Design review of a minibinder against transcription elongation factor GreA from Mycoplasmatota

Target sequence: MEEKNKIYLTQETIKKYEEEKWHLINVERPAVILEIKEARQQGDLSENAEYDAAREKQGQIEDRITELENILSNAISIQESHSDKIGLGSVVRILNQSTGKERTFKIVGSFDTDPTQNKISYESPLAKSIIGFSKGDVVEIDAPDKYTTKILSVNDK

Starting minibinder: MSREERREMLERQMEELQEEFRKFMRENRYGPFGSSSESIREYERLKRMYNWLILMLFALESQ

Modelled complex:
Amino acid sequence: MEEKNKIYLTQETIKKYEEEKWHLINVERPAVILEIKEARQQGDLSENAEYDAAREKQGQIEDRITELENILSNAISIQESHSDKIGLGSVVRILNQSTGKERTFKIVGSFDTDPTQNKISYESPLAKSIIGFSKGDVVEIDAPDKYTTKILSVNDK
Amino acid sequence: MSREERREMLERQMEELQEEFRKFMRENRYGPFGSSSESIREYERLKRMYNWLILMLFALESQ
Repeated sequence: MEEKNKIYLTQETIKKYEEEKWHLINVERPAVILEIKEARQQGDLSENAEYDAAREKQGQIEDRITELENILSNAISIQESHSDKIGLGSVVRILNQSTGKERTFKIVGSFDTDPTQNKISYESPLAKSIIGFSKGDVVEIDAPDKYTTKILSVNDK
Repeated sequence: MSREERREMLERQMEELQEEFRKFMRENRYGPFGSSSESIREYERLKRMYNWLILMLFALESQ
């Protein structure tokens, strides 16, 4: 039996990958097939740089389609969380009790990490330390200089 | 290095990381999965840097 890894993606990212797959299948693949046909019309295939380039491009297109099919078949959509407990998809506000600093972030899948939108991976040390806890809990963060945080809210509650 | 100097250095690194991430997204139309294996490795590097920087900055920042 094949062992499959689950891939956690936002709905937005799944849509982007479905659009890319559609574009590859309906636009890029037909275009490169035409390029190959036109290169064949130049004659000698053994010394035809345009034919070789078109065949390489075709391989890249087919490889990408296969990769996207695998990603999408293993994808699990991250939904907005309604839980009191911190988990994948949670929006969490936490307080470093030593410094008084607050941070708000969203816990996302490994492929949706985005430092410009405060989206951290559920696999990150910070997220791992707080997953499973609830508002009011005080949690030690597993860092080189360990510190404690208080969970101020989970999903704005 | 003082605690304040360390914090300032990490903040500069976070700003640089955010700009690298924006550049990555401009160059990779469909995000990390819309890219070559080279681009996937670059995304993984940026992600590892972010995981480290956010952890260390939160330890040092004050309100």

All structures and binding outcomes here are computed, and none comes from an assay.

The first mutant, L55Y with L57I, ranks lower than the starting design, which remains the template (the best design so far). Binder L55 lies against target P125 and A143. Tyrosine keeps these, reaches L126 and hydrogen bonds to the D142 backbone, but the backbone bond to Y147 goes. Position 57 only grazes target R103 either way. The pose shifts and binder Y43 loses contact with target F111, suggesting that the larger ring fits only by moving the binder.

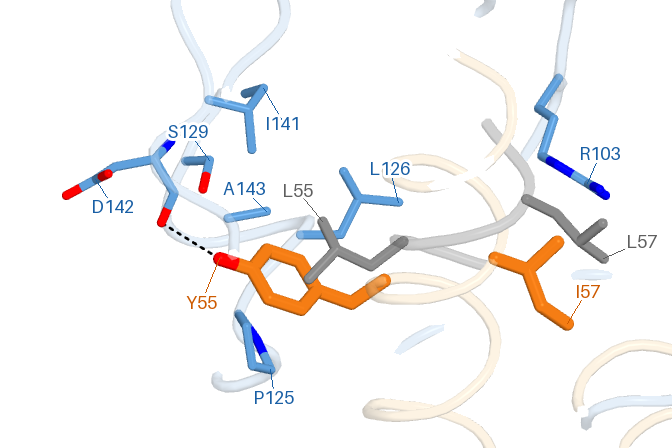
L55Y and L57I near target R103, P125, L126 and D142, with old side chains gray, new ones orange and target residues blue. Only one of the repeated predictions is pictured each time, with dashes for its possible hydrogen bonds; the text counts only contacts that most of the models share.

The mutant Q18N, Y30H, Y43W, E61I is strongly disfavored by the calculation. It yields no reliable pose, so only the old contacts can be read. Binder Q18 hydrogen bonds to the backbone of target P115, Y43 to that of S110, F111 and T113, while Y30 rests on K16 and E20. Isoleucine cannot reproduce the salt bridge from binder E61 to target R103. With so much disturbed, no single edit can be blamed.

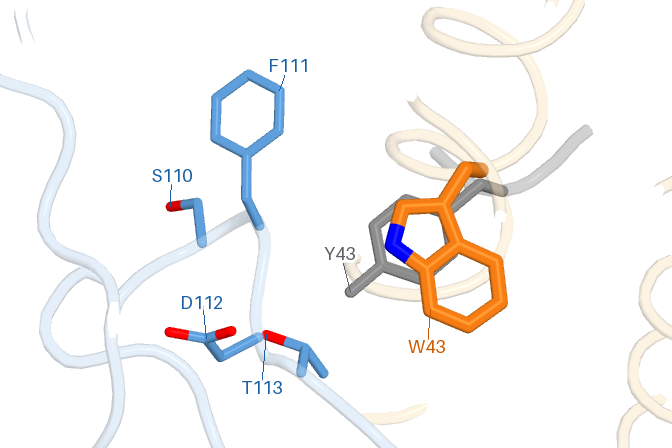
Y43W beside target S110, F111, D112 and T113.

L17I with Y50S ranks far worse, again without a dependable pose. In the template, binder L17 touches target P115, and Y50 spreads across T113, P115 and I120. Isoleucine stays hydrophobic, whereas serine gives up the whole ring, making Y50S the likelier cause.

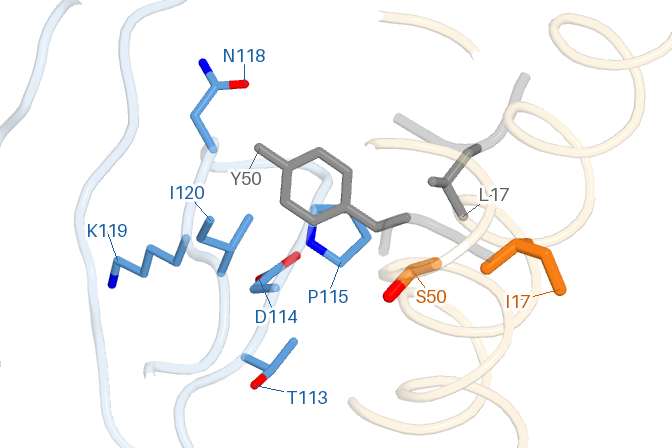
Y50S and L17I around target T113, P115 and I120.

K47H with Q63S underperforms badly in silico, and its placement is uncertain. The long chain of binder K47 lies along target T113 and hydrogen bonds to the S110 backbone, which histidine may be unable to reach. Binder Q63 pairs with target T99 through backbone atoms that serine also has. The old contacts do not explain so large a drop.

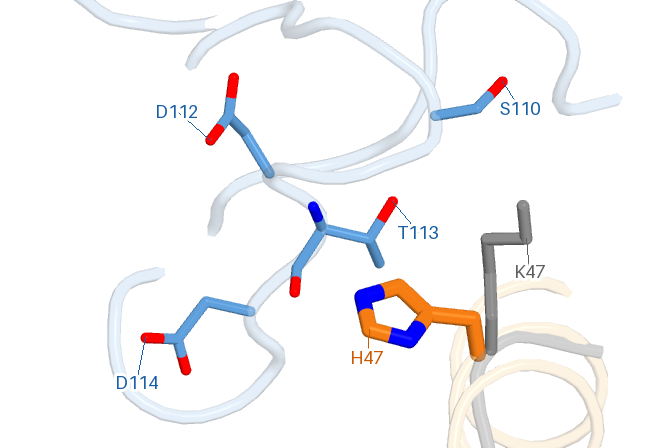
K47H overlaid on the template's pose, near target S110 and T113.

Combining R22H, Y43H, Y50E and Q63A is predicted to destabilize the complex severely, and no trustworthy pose emerges. Binder R22, Y43 and Y50 all meet the target stretch from S110 to I120, while Q63 sits at T99. Glutamate at 50 would replace an aromatic face with a negative charge near target D114 and I120, a plausible but unisolated liability.

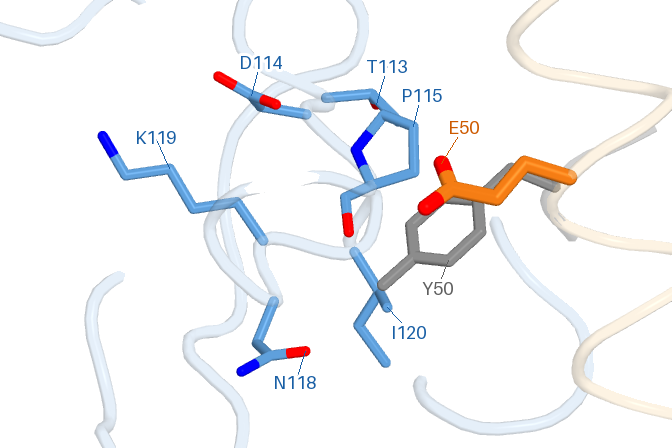
Y50E overlaid on the template's pose, near target T113, D114, P115 and I120.

The mutant L17T, F21Y, Y50P, L55M ranks far lower and cannot be placed with confidence. Binder L17, F21 and Y50 surround target P115 in the template, and L55 covers P125 and A143. Proline at 50 removes the ring and probably distorts the second helix, which could mask any effect of the other edits.

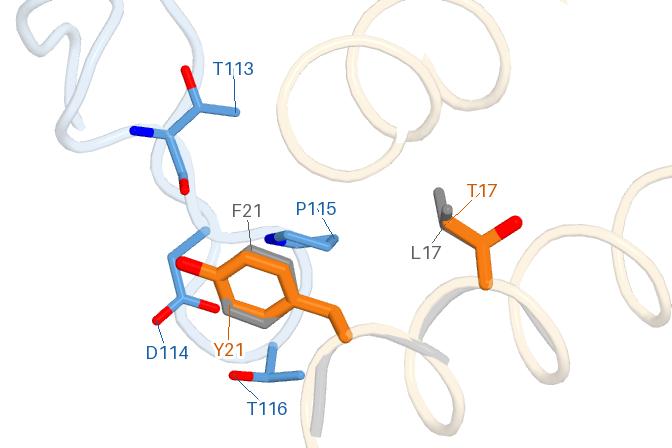
F21Y and L17T overlaid on the template's pose, beside target T113 to T116.

For R6E, L17R, Y50L and L57I together, the ranking is much worse and the pose unresolved. Binder R6 and L57 have little contact to lose. Arginine at 17 brings charge to the nonpolar ring of target P115, and leucine at 50 lacks tyrosine's broad, flat face. Either could contribute.

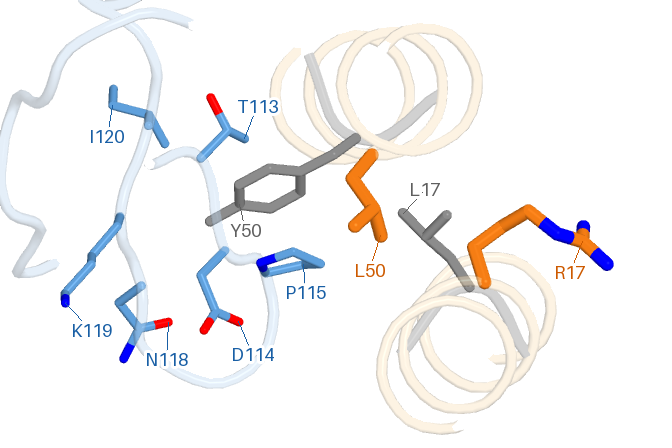
Y50L and L17R overlaid on the template's pose, around target P115 and I120.

L55W with Q63H is heavily disfavored. Tryptophan adds target L126, I141 and P144 to leucine's contacts but, like tyrosine, loses the backbone bond to Y147. Binder H63 gives up the pairing with target T99 and merely brushes D145, while binder F58 loses target L95 and K101. The extra bulk at 55 may unseat the end of the helix, though Q63H could share the blame.

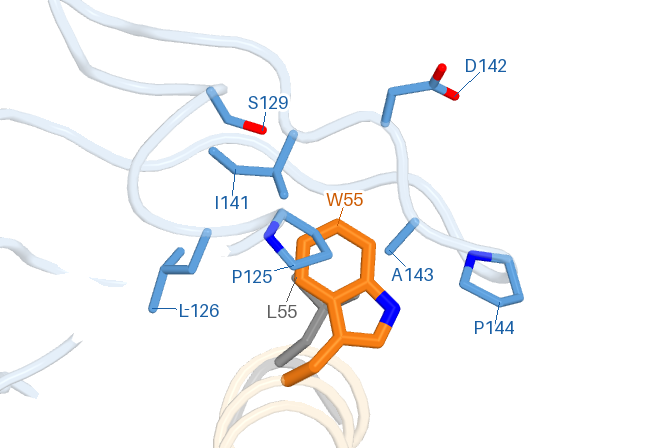
L55W among target P125, L126, I141, A143 and P144.

F33P with Q63N outperforms the template in silico and replaces it. Binder F33 touched target Y17, I71 and F111; proline keeps the latter two and exchanges Y17 for E67. Nearby, binder Y30 gains contact with target L24 and hydrogen bonds to E28 and R64. N63 makes no lasting contact here, so the T99 pairing appears dispensable. Proline may hold the loop in a more suitable shape, although the two edits are not separated.

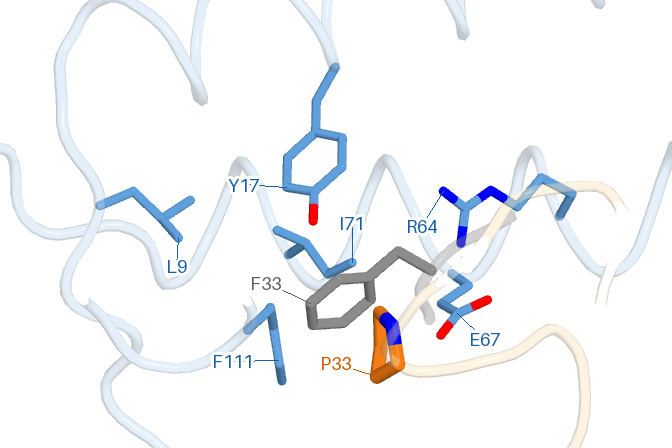
F33P among target Y17, E67, I71 and F111.

Y43M with E44L ranks about the same and is not kept. Methionine loses tyrosine's hydrogen bonds to the backbone of target F111 and T113, and position 44 has no stable contact in either form. Binder Y30 also loses its recent gains, while binder R6 forms a salt bridge with target D145 and K47 bonds to the F111 backbone. These may compensate, or Y43 may matter less than its contacts imply.

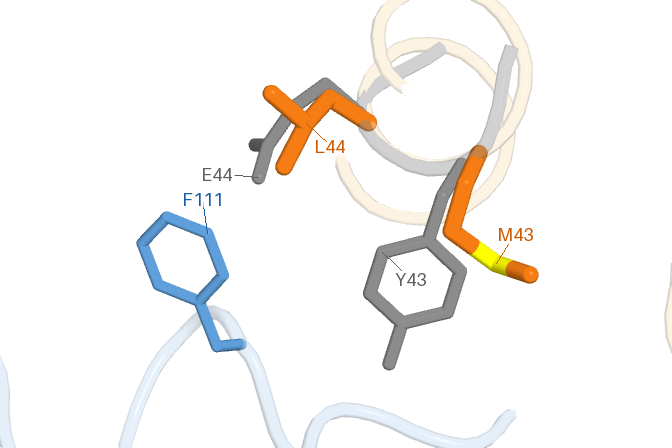
Y43M and E44L near target F111, with the old binder overlaid on the new pose.

The mutant Q18L, P33A, K47V, S62K leaves the ranking essentially unchanged, so the template stays. Binder L18 still lies against target P115 and T116, and V47 against T113, but both lose their hydrogen bonds to the target backbone. A33 touches target F111 and bonds through its backbone to Y17, while K62 trades T99 for a faint contact with K101. Nonpolar contact may suffice at 18 and 47, unless gains elsewhere hide a cost.

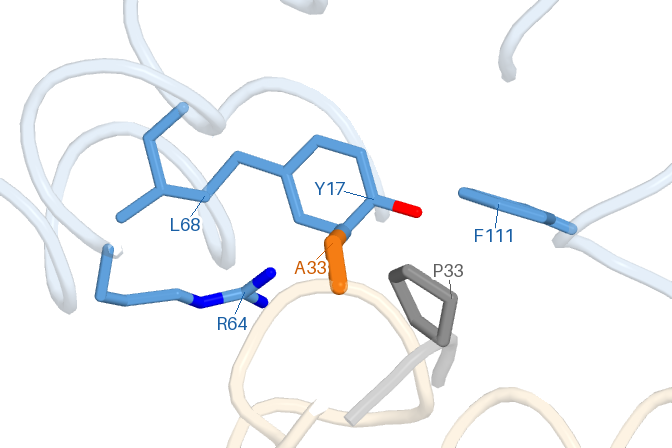
P33A near target Y17, R64 and F111, with the old binder overlaid on the new pose.

S35P with A59G ranks higher and becomes the template. Binder S35 only skimmed target D63, R64 and E67, whereas proline settles against R64, and the backbone of binder G34 hydrogen bonds to that same arginine. Glycine at 59 gives up most of alanine's contact with target Y147, and binder Y30 loses L24, E28 and R64. A stiffer loop seated on R64 is a reasonable explanation, but glycine's share is unknown.

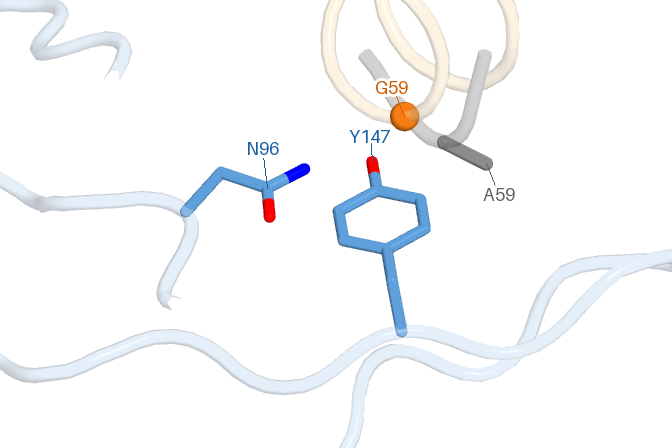
A59G beside target N96 and Y147.

The calculation favors F21Y, P32G, I40Q and Y43F together, and all four enter the template. Binder Y21 keeps the ring against target D114 and P115 and adds a hydrogen bond to the T113 backbone. F43, lacking a hydroxyl, drops its bonds to S110, F111 and T113, so the bond to T113 effectively changes hands. G32 loses a backbone bond to target Y17, and position 40 stays marginal. In the loop, binder P33 now meets target R64 and P35 reaches Q60. The gain could come from Y21, the reseated loop or both.

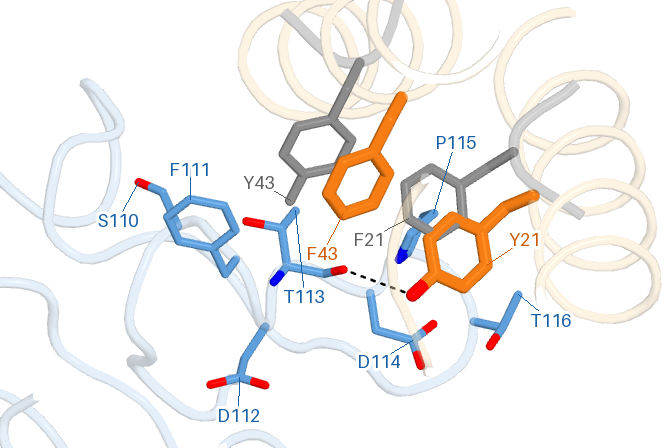
F21Y and Y43F along target S110 to T116.

R22K with Y50H ranks far below this template. Lysine preserves the contact with target T116. Histidine keeps P115 and I120 but loses T113 and D114, and binder K47 also leaves T113. The smaller ring seems to cover too little of this surface. That fits the large drop in every mutant replacing Y50, although each carries other edits.

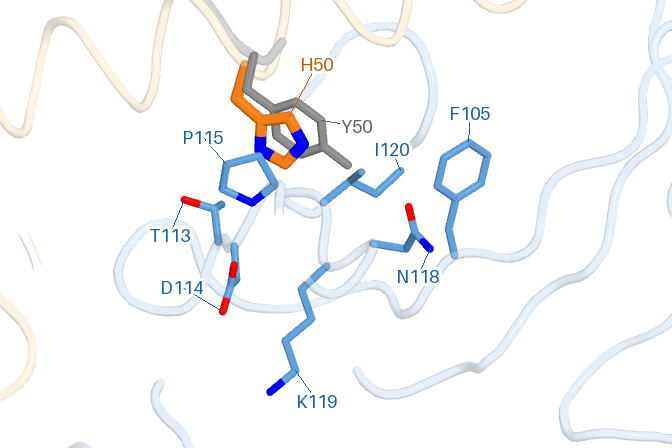
Y50H near target T113, D114, P115 and I120.

G31W with S36L underperforms in silico. Despite their size, binder W31 only grazes target E20 and R64, and L36 only E67, much as the originals grazed K16, Y17 and Q60. Meanwhile binder P33 loses target R64, P35 loses Q60 and L17 loses P115. The added bulk appears to displace the loop without finding a pocket.

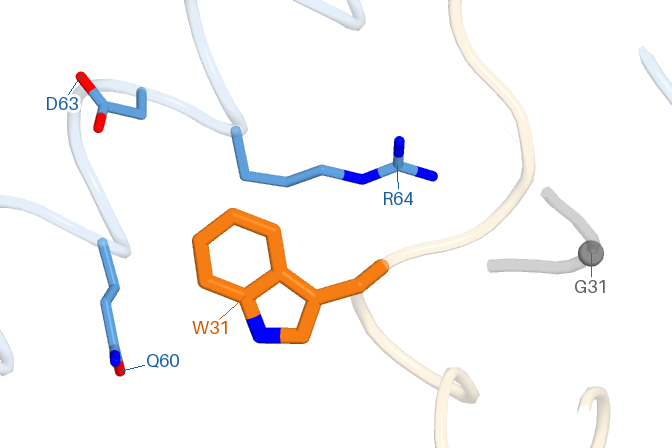
G31W near target Q60, D63 and R64, with the old binder overlaid on the new pose.

The mutant Y30K, S36L, Q40Y, S62T also ranks worse. Binder Y30 lay across target E19, E20 and H23, but lysine hardly reaches E20 despite its complementary charge. L36 makes a backbone hydrogen bond to target E67, Y40 meets F111, and position 62 remains peripheral. Both loop prolines lose their hold on the Q60 and R64 patch. S36L accompanies such a loss in both mutants containing it, which makes it a suspect alongside the missing ring at 30.

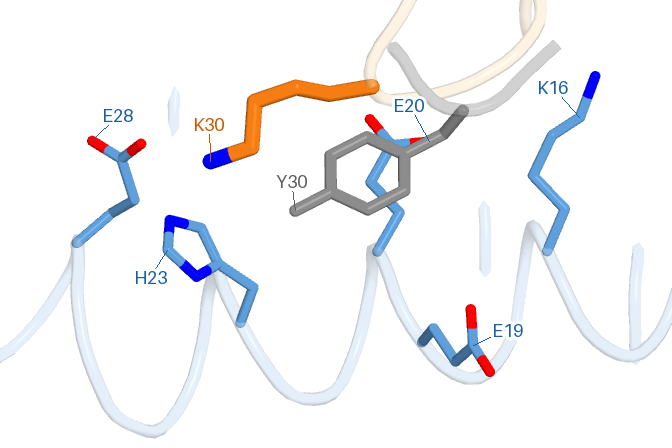
Y30K facing target K16, E19, E20 and H23.

L57A with F58M is predicted to destabilize the complex and is set aside. Alanine sheds only a faint contact with target R103. Methionine keeps I94, R103, Y147 and the backbone bond to N96, but loses phenylalanine's side contacts with L95, N96, K101 and T149. A narrow, flexible chain probably fills this broad site less well than a ring.

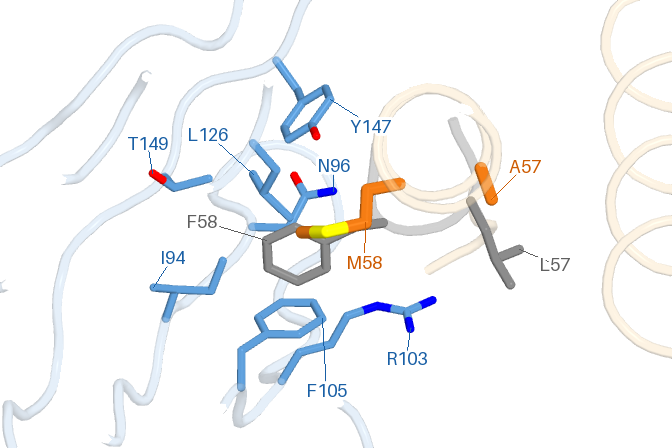
F58M and L57A near target I94, N96, R103, Y147 and T149.

The best design carries F21Y, P32G, F33P, S35P, I40Q, Y43F, A59G and Q63N. It ranks far better than the start, and its interface is predicted with confidence.

Final minibinder: MSREERREMLERQMEELQEEYRKFMRENRYGGPGPSSESQREFERLKRMYNWLILMLFGLESN

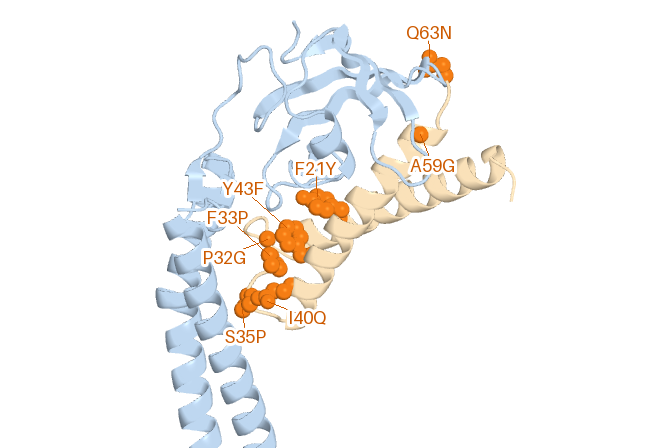
The whole final complex, with the target pale blue, the binder pale orange and side chains that differ from the start as orange spheres.

The predictions favor a binder whose second helix carries the interface with three well-fitted side chains: tyrosine at 50 across target T113, D114, P115 and I120; leucine at 55 against P125, L126 and A143; and phenylalanine at 58 among I94, R103 and Y147. From the first helix, the favored design surrounds target P115 with L17, Q18 and Y21, whose hydroxyl reaches the T113 backbone. Its connecting loop sets prolines at 33 and 35 against the target helix bearing Q60 and R64, with the Y30 ring beside E20 and H23. Binder R6 and E61 add salt bridges to target D145 and R103, though their separate worth is untested.

The calculations tolerate losing the hydrogen bonds from binder positions 18, 43 and 47. They disfavor mutants that replace Y50, enlarge L55, remove the ring at 58 or add bulk at loop positions 31 and 36. Since every mutant combines edits, these preferences are inferences, with Y50 the most consistently supported.